Biochemist: Which surface of the target does the binder cover?

Structural biologist: A mostly helical face of an HPt domain-containing protein from Rhodospirillales, with leucines, alanines and aromatic residues bordered by charged ones. All structures and binding outcomes here come from prediction, not laboratory measurement.

Biochemist: The target reads: MAEDDDLLPDLDPEALARAEAALQSLSAGYLGWAEADVASLRAGLAEMGAHPGRRADILPRLFRVAHDMKGQAATFDYPLVSDIGNRLCRFIEAHPQPDIAAEARITLLVEAIAEVLDKRLSGDGGAPGRALLDRLG

The starting minibinder, our first incumbent, reads: LIILIIILFERALKLVKNLIDSFDDDDDDDDDDDPDDFADDDRRKERRRMFREAYSDLKVVLKYYREKLEEEEQ

Predicted complex (target, then binder):
């Protein structure tokens, strides 16, 4: 990452176009990335349900995906995904060996994220977003 | 006009910096916790690379417009 004075004299319209294209590419890709993250969360939950003895191997992956969603979603105008992702991260931290009830809560949070994305509940999500958060308690 | 461009790009730069920071850069090795899941790992690395590339491109443009503003103030 070179940020020295030697770059100043030669900036041309191509550099501006590259910066604009990079921003557009990030924006255009977000929902695809977010949907893949939900699929990863769902796959991890299914694997935990099928193989309870593997929870210690699977939970760190779930946490990493939730942490990514928490950290990235608000930038793309999905603060509800960031909020629910944060709740999911904190719940996993509090339950490193989840029982059946804790796994059901994790599932509830994952499906809430999926609902935000499926319904495109960007921004504050309006009345549907508030209702969703109320159901999460 | 140049000042407005600078403000917009500074805001974009900060947003992209936050995206890069979301990966917990202190733990670059965490990507290898599950070596059998190559597709998820590759997707995550490509996303990080795209964020870093956008950050670099934004900095080049911002440096140009900051220099151009100083020239007009002479």
């Amino acid at each position: 990452m070179a940020e020295d004075d030697d770059l100043l004299p030669d900036l041309d319209p191509e550099a501006l176009a590259r910066a604009e294209a990079a921003l557009q590419s990030l924006s255009a890709g977000y929902l695809g990335w977010a949907e893949a993250d939900v699929a990863s969360l769902r796959a991890g939950l299914a694997e935990m349900g099928a193989h309870p003895g593997r929870r210690a191997d699977i939970l760190p992956r779930l946490f990493r995906v939730a942490h990514d969603m928490k950290g990235q979603a608000a930038t793309f105008d999905y603060p509800l995904v960031s909020d629910i992702g944060n709740r999911l991260c904190r719940f996993i931290e509090a339950h490193p060996q989840p029982d059946i009830a804790a796994e059901a809560r994790i599932t509830l949070l994952v499906e809430a994220i999926a609902e935000v994305l499926d319904k495109r509940l960007s921004g504050d999500g309006g009345a549907p977003g508030r209702a969703l958060l109320d159901r999460l308690g | 006009l140049i000042i407005l461009i600078i403000i917009l790009f500074e805001r974009a730069l900060k947003l992209v910096k936050n995206l890069i920071d979301s990966f917990d850069d202190d733990d670059d090795d965490d990507d290898d916790d599950d070596p059998d899941d190559f597709a998820d790992d590759d997707r995550r690395k490509e996303r990080r690379r795209m964020f870093r590339e956008a950050y670099s491109d934004l900095k080049v443009v911002l440096k140009y417009y900051r220099e151009k503003l100083e020239e007009e103030e002479q």

How do the binder changes L15→Y, R44→H and K63→V look for binding?

Structural biologist: Poor; predicted binding deteriorates. Originally L15 rests against target T75, R44 forms a salt bridge with target D68, and K63 has no steady partner. The variant cannot be placed reliably, so its contacts can't single out a cause.

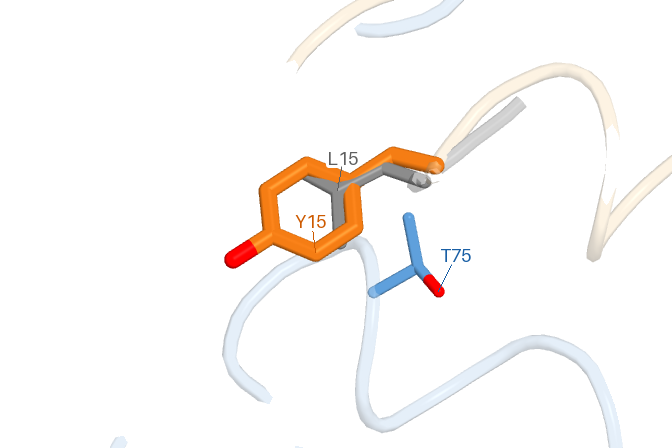
L15→Y overlaid on the earlier pose near target T75, with the old side chain gray, the new one orange and target residues blue. These views use one predicted model apiece and draw its polar contacts as dashes; the text goes by what most predictions agree on, which may be fewer bonds.

Biochemist: Would F9→L with E71→K help or hurt the interaction?

Structural biologist: Help, the prediction says, making this the incumbent. Position 9, in helix 1, only grazes the target either way, and 71 stays clear. Binder I5 gains target L11 and L16, and V16 gains target L26, while helix 2 loses some contacts. The smaller leucine may let helix 1 settle closer.

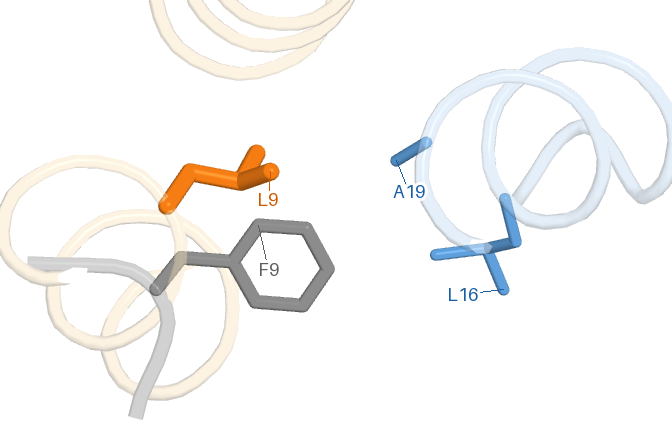
F9→L beside target L16 and A19.

Biochemist: If we swap in L9→M, L15→G and M50→Q, does the binder hold on differently?

Structural biologist: Yes, it is predicted to lose hold. M9 reaches target A19, but G15 nearly lets go of target T75, and polar Q50 only brushes target W33, where methionine nestles. Lost nonpolar packing is a plausible cause, and glycine also tends to destabilize helices.

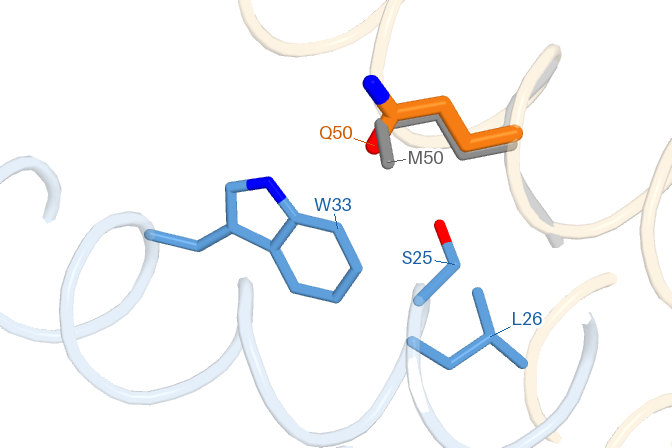
M50→Q near target S25, L26 and W33.

Biochemist: How does D36→L with V61→A look?

Structural biologist: Promising: predicted binding improves, and both carry forward. L36, in the loop, finds no steady partner. In helix 2, valine meets target A15, R18 and A19, whereas alanine keeps only A15. Binder Y64 gains target L11 and P13, perhaps because the smaller side chain allows a closer approach.

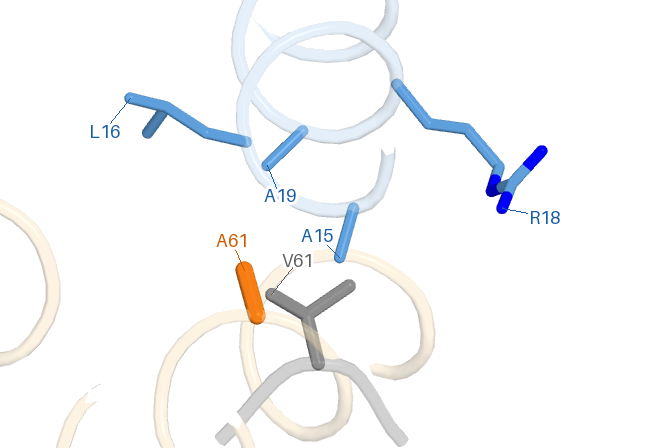
V61→A near target A15, L16, R18 and A19.

Biochemist: Would I5→L, Y64→W and E67→R help or hurt?

Structural biologist: Neither, really, in the prediction, so the incumbent stays. L5 still meets target L16. W64 keeps target L11 but drops D12 and P13, and R67 trades target L11 for a faint approach to D4 and D5. A new salt bridge from binder D57 to target R18 may compensate.

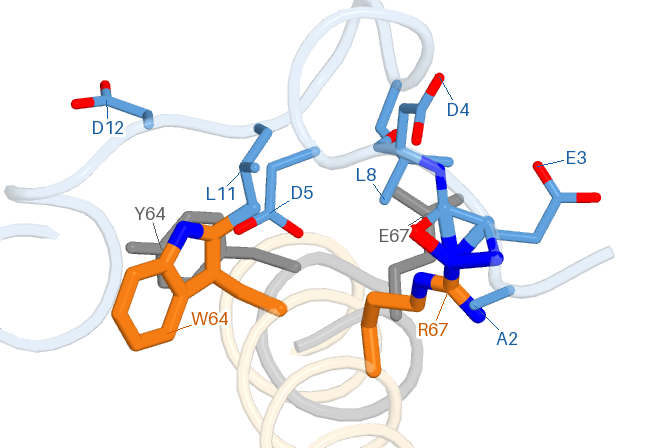
Y64→W and E67→R near target D4, D5, L11 and D12.

Biochemist: With S22→N and D57→V, does the binder hold on any differently?

Structural biologist: Not really; the computed hold is much the same, and neither is kept. N22 stays against target G71 but loses serine's hydrogen bond to target Q72. V57 lies against target R18, A19 and A22, which aspartate only skims. The effects may cancel, or both may be small.

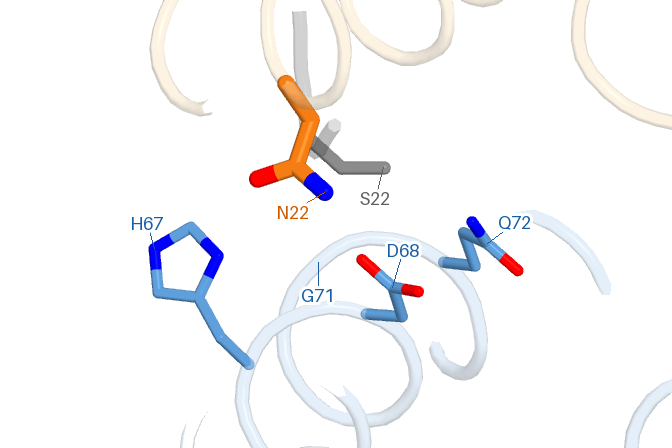
S22→N near target G71 and Q72.

Biochemist: How does R44→Q with A54→V look?

Structural biologist: Very poor; predicted binding deteriorates sharply. Neutral Q44 makes a hydrogen bond to target D68 in place of the salt bridge, and binder D41 loses its bridge to target R64. V54 adds target A22 alongside L26. Disrupted charge pairing seems a likely cost, though valine could also crowd the interface.

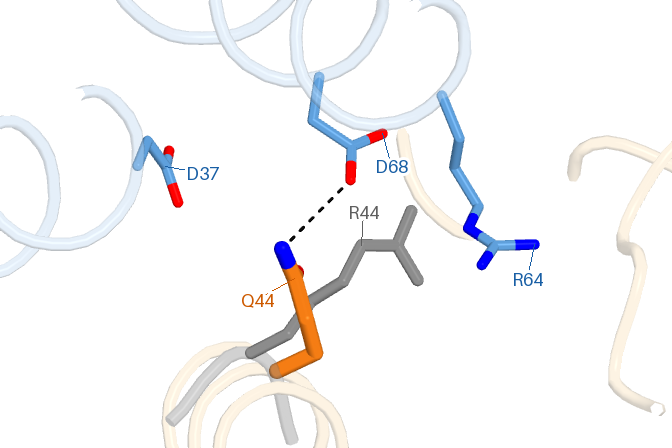
R44→Q near target D37, R64 and D68.

Biochemist: Would A12→V with L15→Q help or hurt?

Structural biologist: Hurt badly, according to the prediction. Position 12 meets target L23 either way, while Q15 hardly reaches target T75. Polar glutamine may replace leucine's packing poorly, and branched valine suits a helix less well than alanine.

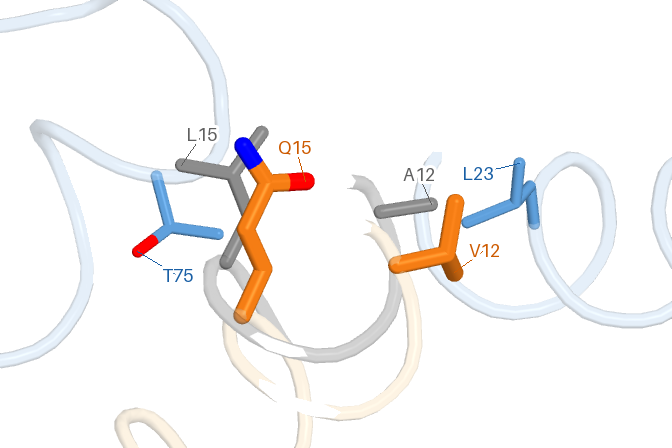
A12→V and L15→Q with target L23 and T75.

Biochemist: If we swap in D28→S and L58→W, does the hold change?

Structural biologist: Yes, the predicted hold is far weaker, with no dependable placement. D28, in the loop, has no steady partner, whereas L58 sits against target A19 and L23. I suspect tryptophan is too large for that space.

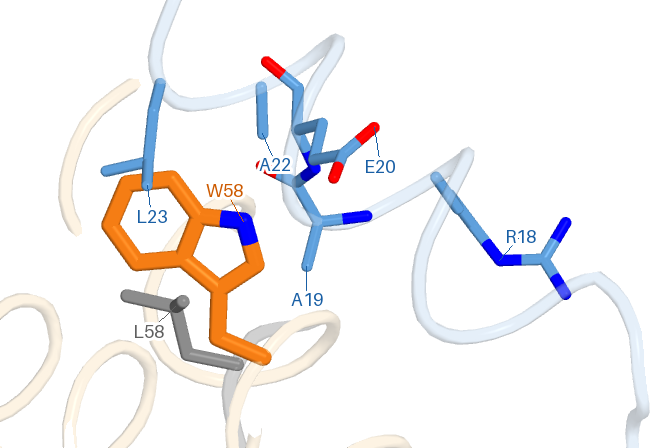
L58→W superimposed on the earlier pose near target A19, A22 and L23.

Biochemist: How does V16→L with R44→D look?

Structural biologist: Very poor; predicted binding drops steeply, and the pose is uncertain. V16 only grazes target L23 and L26, but R44 pairs with target D68. Aspartate there would face a like charge, a plausible cause, though the leucine isn't cleared.

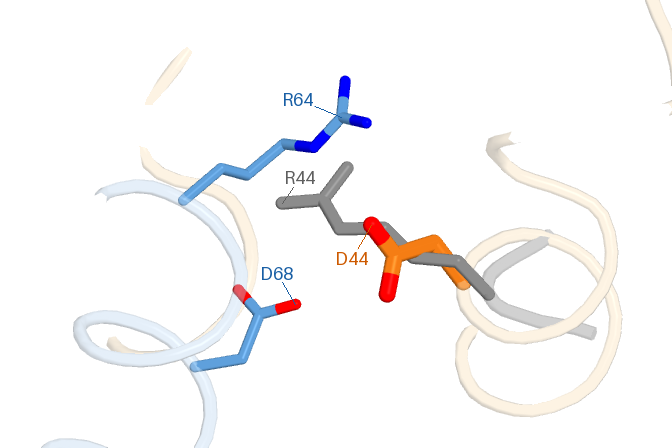
R44→D laid onto the earlier pose beside target R64 and D68.

Biochemist: Would F23→L with A61→S help or hurt?

Structural biologist: Hurt, by a large predicted margin. Position 23 still skims target D68 and Q72, and 61 still meets target A15. Binder Y64 loses target D12 and P13, while binder D40 gains a salt bridge to target R61. A hydroxyl may suit that nonpolar spot poorly, but these shifts hardly explain so large a drop.

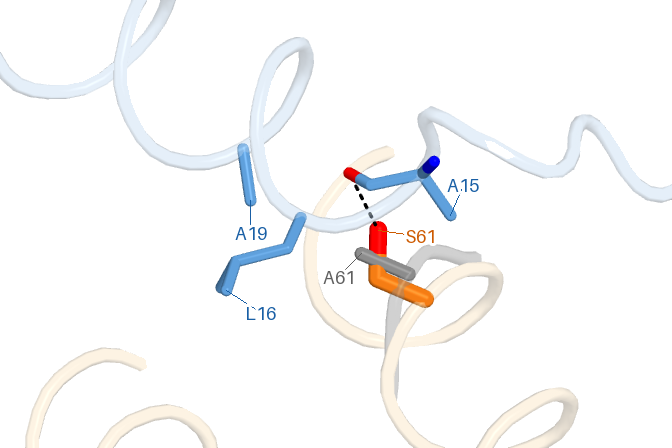
A61→S near target A15, L16 and A19.

Biochemist: With V16→I and D41→H, does the binder hold on differently?

Structural biologist: Yes, it is expected to lose hold. I16 sits more firmly on target L23, but H41 gives up aspartate's salt bridge to target R64. Binder A61 and Y64 also lose contacts as I5 and Y65 gain some, so the missing charge pair may be only part of it.

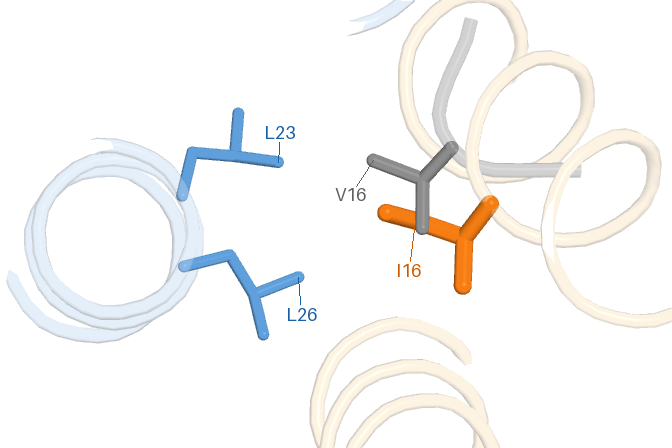
V16→I beside target L23 and L26.

Biochemist: How do L36→Q, R47→K and A61→V look?

Structural biologist: Poor; computed binding declines. Q36 stays unengaged, and K47 preserves arginine's packing against target W33, salt bridge to D37 and hydrogen bond to Q72. V61 regains target R18 and A19, but binder Y64 loses target L11 and P13. That reverses the earlier shift, suggesting valine keeps the tyrosine away from this loop.

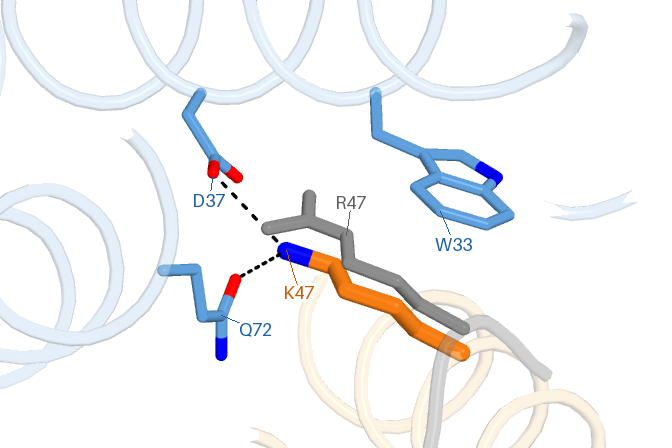
R47→K with target W33, D37 and Q72.

Biochemist: Would L19→Y with D34→L help or hurt?

Structural biologist: Hurt greatly, in the prediction, leaving no trustworthy pose. Binder L19 fits against target Q72, T75 and F76, while D34 is an unengaged loop residue. Tyrosine's larger ring and hydroxyl probably suit that niche badly.

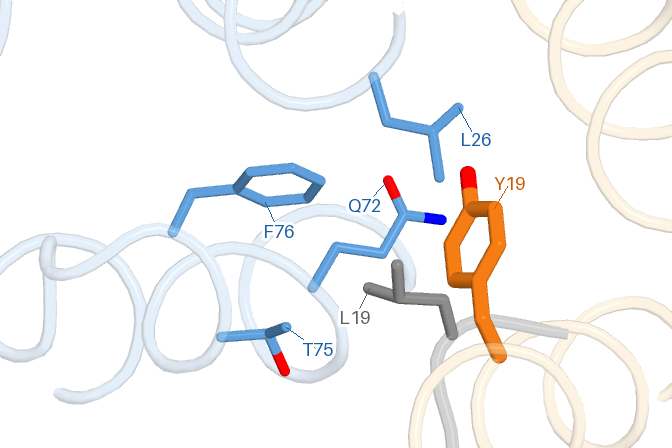
L19→Y overlaid on the earlier pose among target L26, Q72, T75 and F76.

Biochemist: If we swap in S22→N, D26→T and L58→V, does the hold change?

Structural biologist: Yes, it is predicted to hold on better, and this becomes the incumbent. N22 again keeps target G71 without the bond to Q72. T26 brushes target R64, which aspartate doesn't, and V58 keeps target L23 but releases A19. Binder L9 and A54 gain target L16 and A22, respectively. Less bulk at 58 may improve the seating, though no change is isolated.

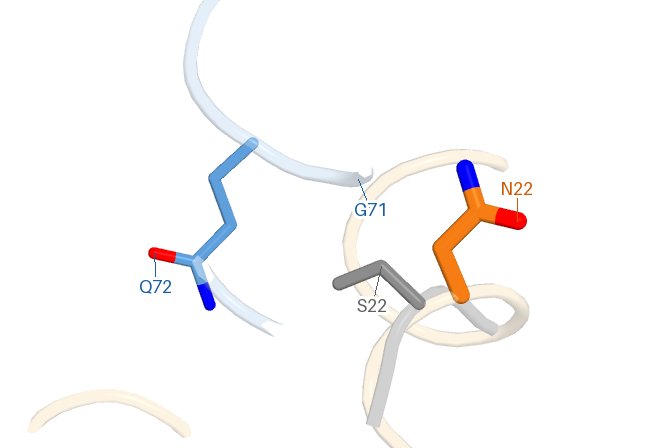
S22→N beside target G71 and Q72.

Biochemist: How does L36→A with D57→E look?

Structural biologist: Unremarkable, with predicted binding about unchanged, so the incumbent stands. A36 loses the contact leucine now makes with target A43. E57 keeps aspartate's charge and its neighbours, target R18, A19 and A22, which may be why little changes.

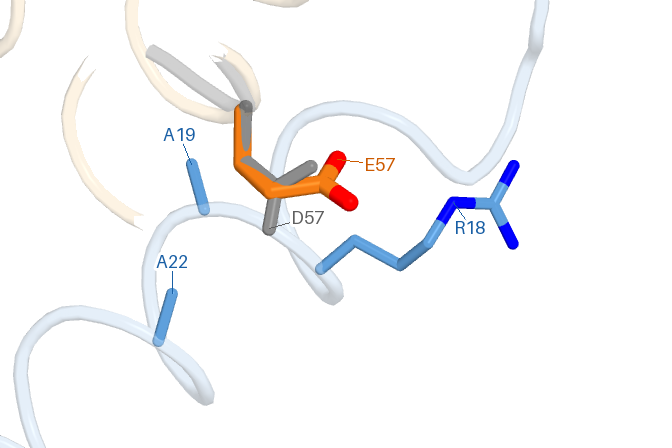
D57→E near target R18, A19 and A22.

Biochemist: Would L1→S with L8→F help or hurt?

Structural biologist: Help, by the prediction, and both are kept. Position 1 stays away from the target. In helix 1, F8 reaches target L23, where leucine has no steady contact. The ring probably extends the nonpolar interface, despite binder E67 now lying near the like charge of target D10.

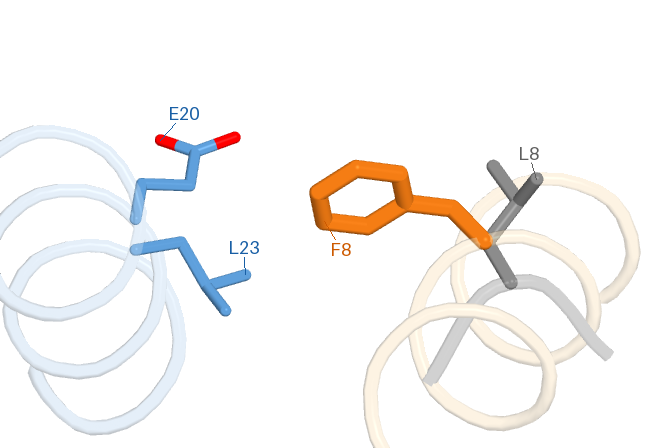
L8→F near target E20 and L23.

Biochemist: Which design comes out best overall?

Structural biologist: That one, with a confidently modelled interface and far better predicted binding than the start. It carries L1→S, L8→F, F9→L, S22→N, D26→T, D36→L, L58→V, V61→A and E71→K.

Its sequence is: SIILIIIFLERALKLVKNLIDNFDDTDDDDDDDDPLDFADDDRRKERRRMFREAYSDVKVALKYYREKLEKEEQ

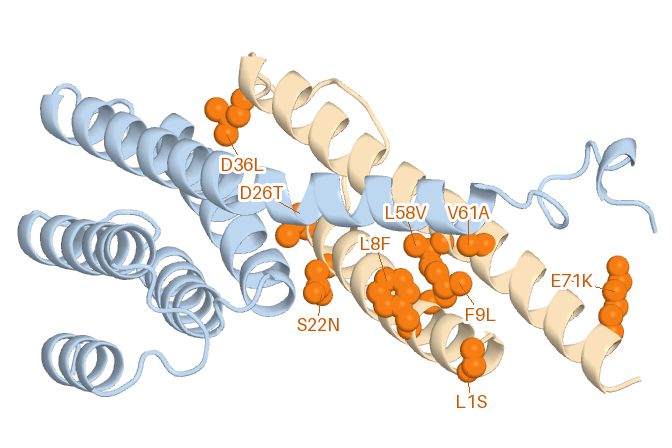
The final complex, with the target pale blue, the binder pale orange and side chains that differ from the start as orange spheres.

Biochemist: So what does this target want from a binder?

Structural biologist: The predictions favor nonpolar side chains of well-matched size. Binder I5 and L9 cover target L16; F8, A12 and V58 gather around target L23; M50 and F51 cover target L26 and W33; and L19 fits against target Q72, T75 and F76. A small alanine at 61 seems to let binder Y64 lie along the target loop from D10 to P13.

They also favor complementary charges: binder D41 with target R64, binder R44 with target D68, and binder R47 with target D37. Position 57 appears more tolerant.

They lean against large aromatics at binder positions 19 and 58, polar residues at 50 and 61, and replacing L15, D41 or R44. Every variant combines changes, so these preferences remain inferences.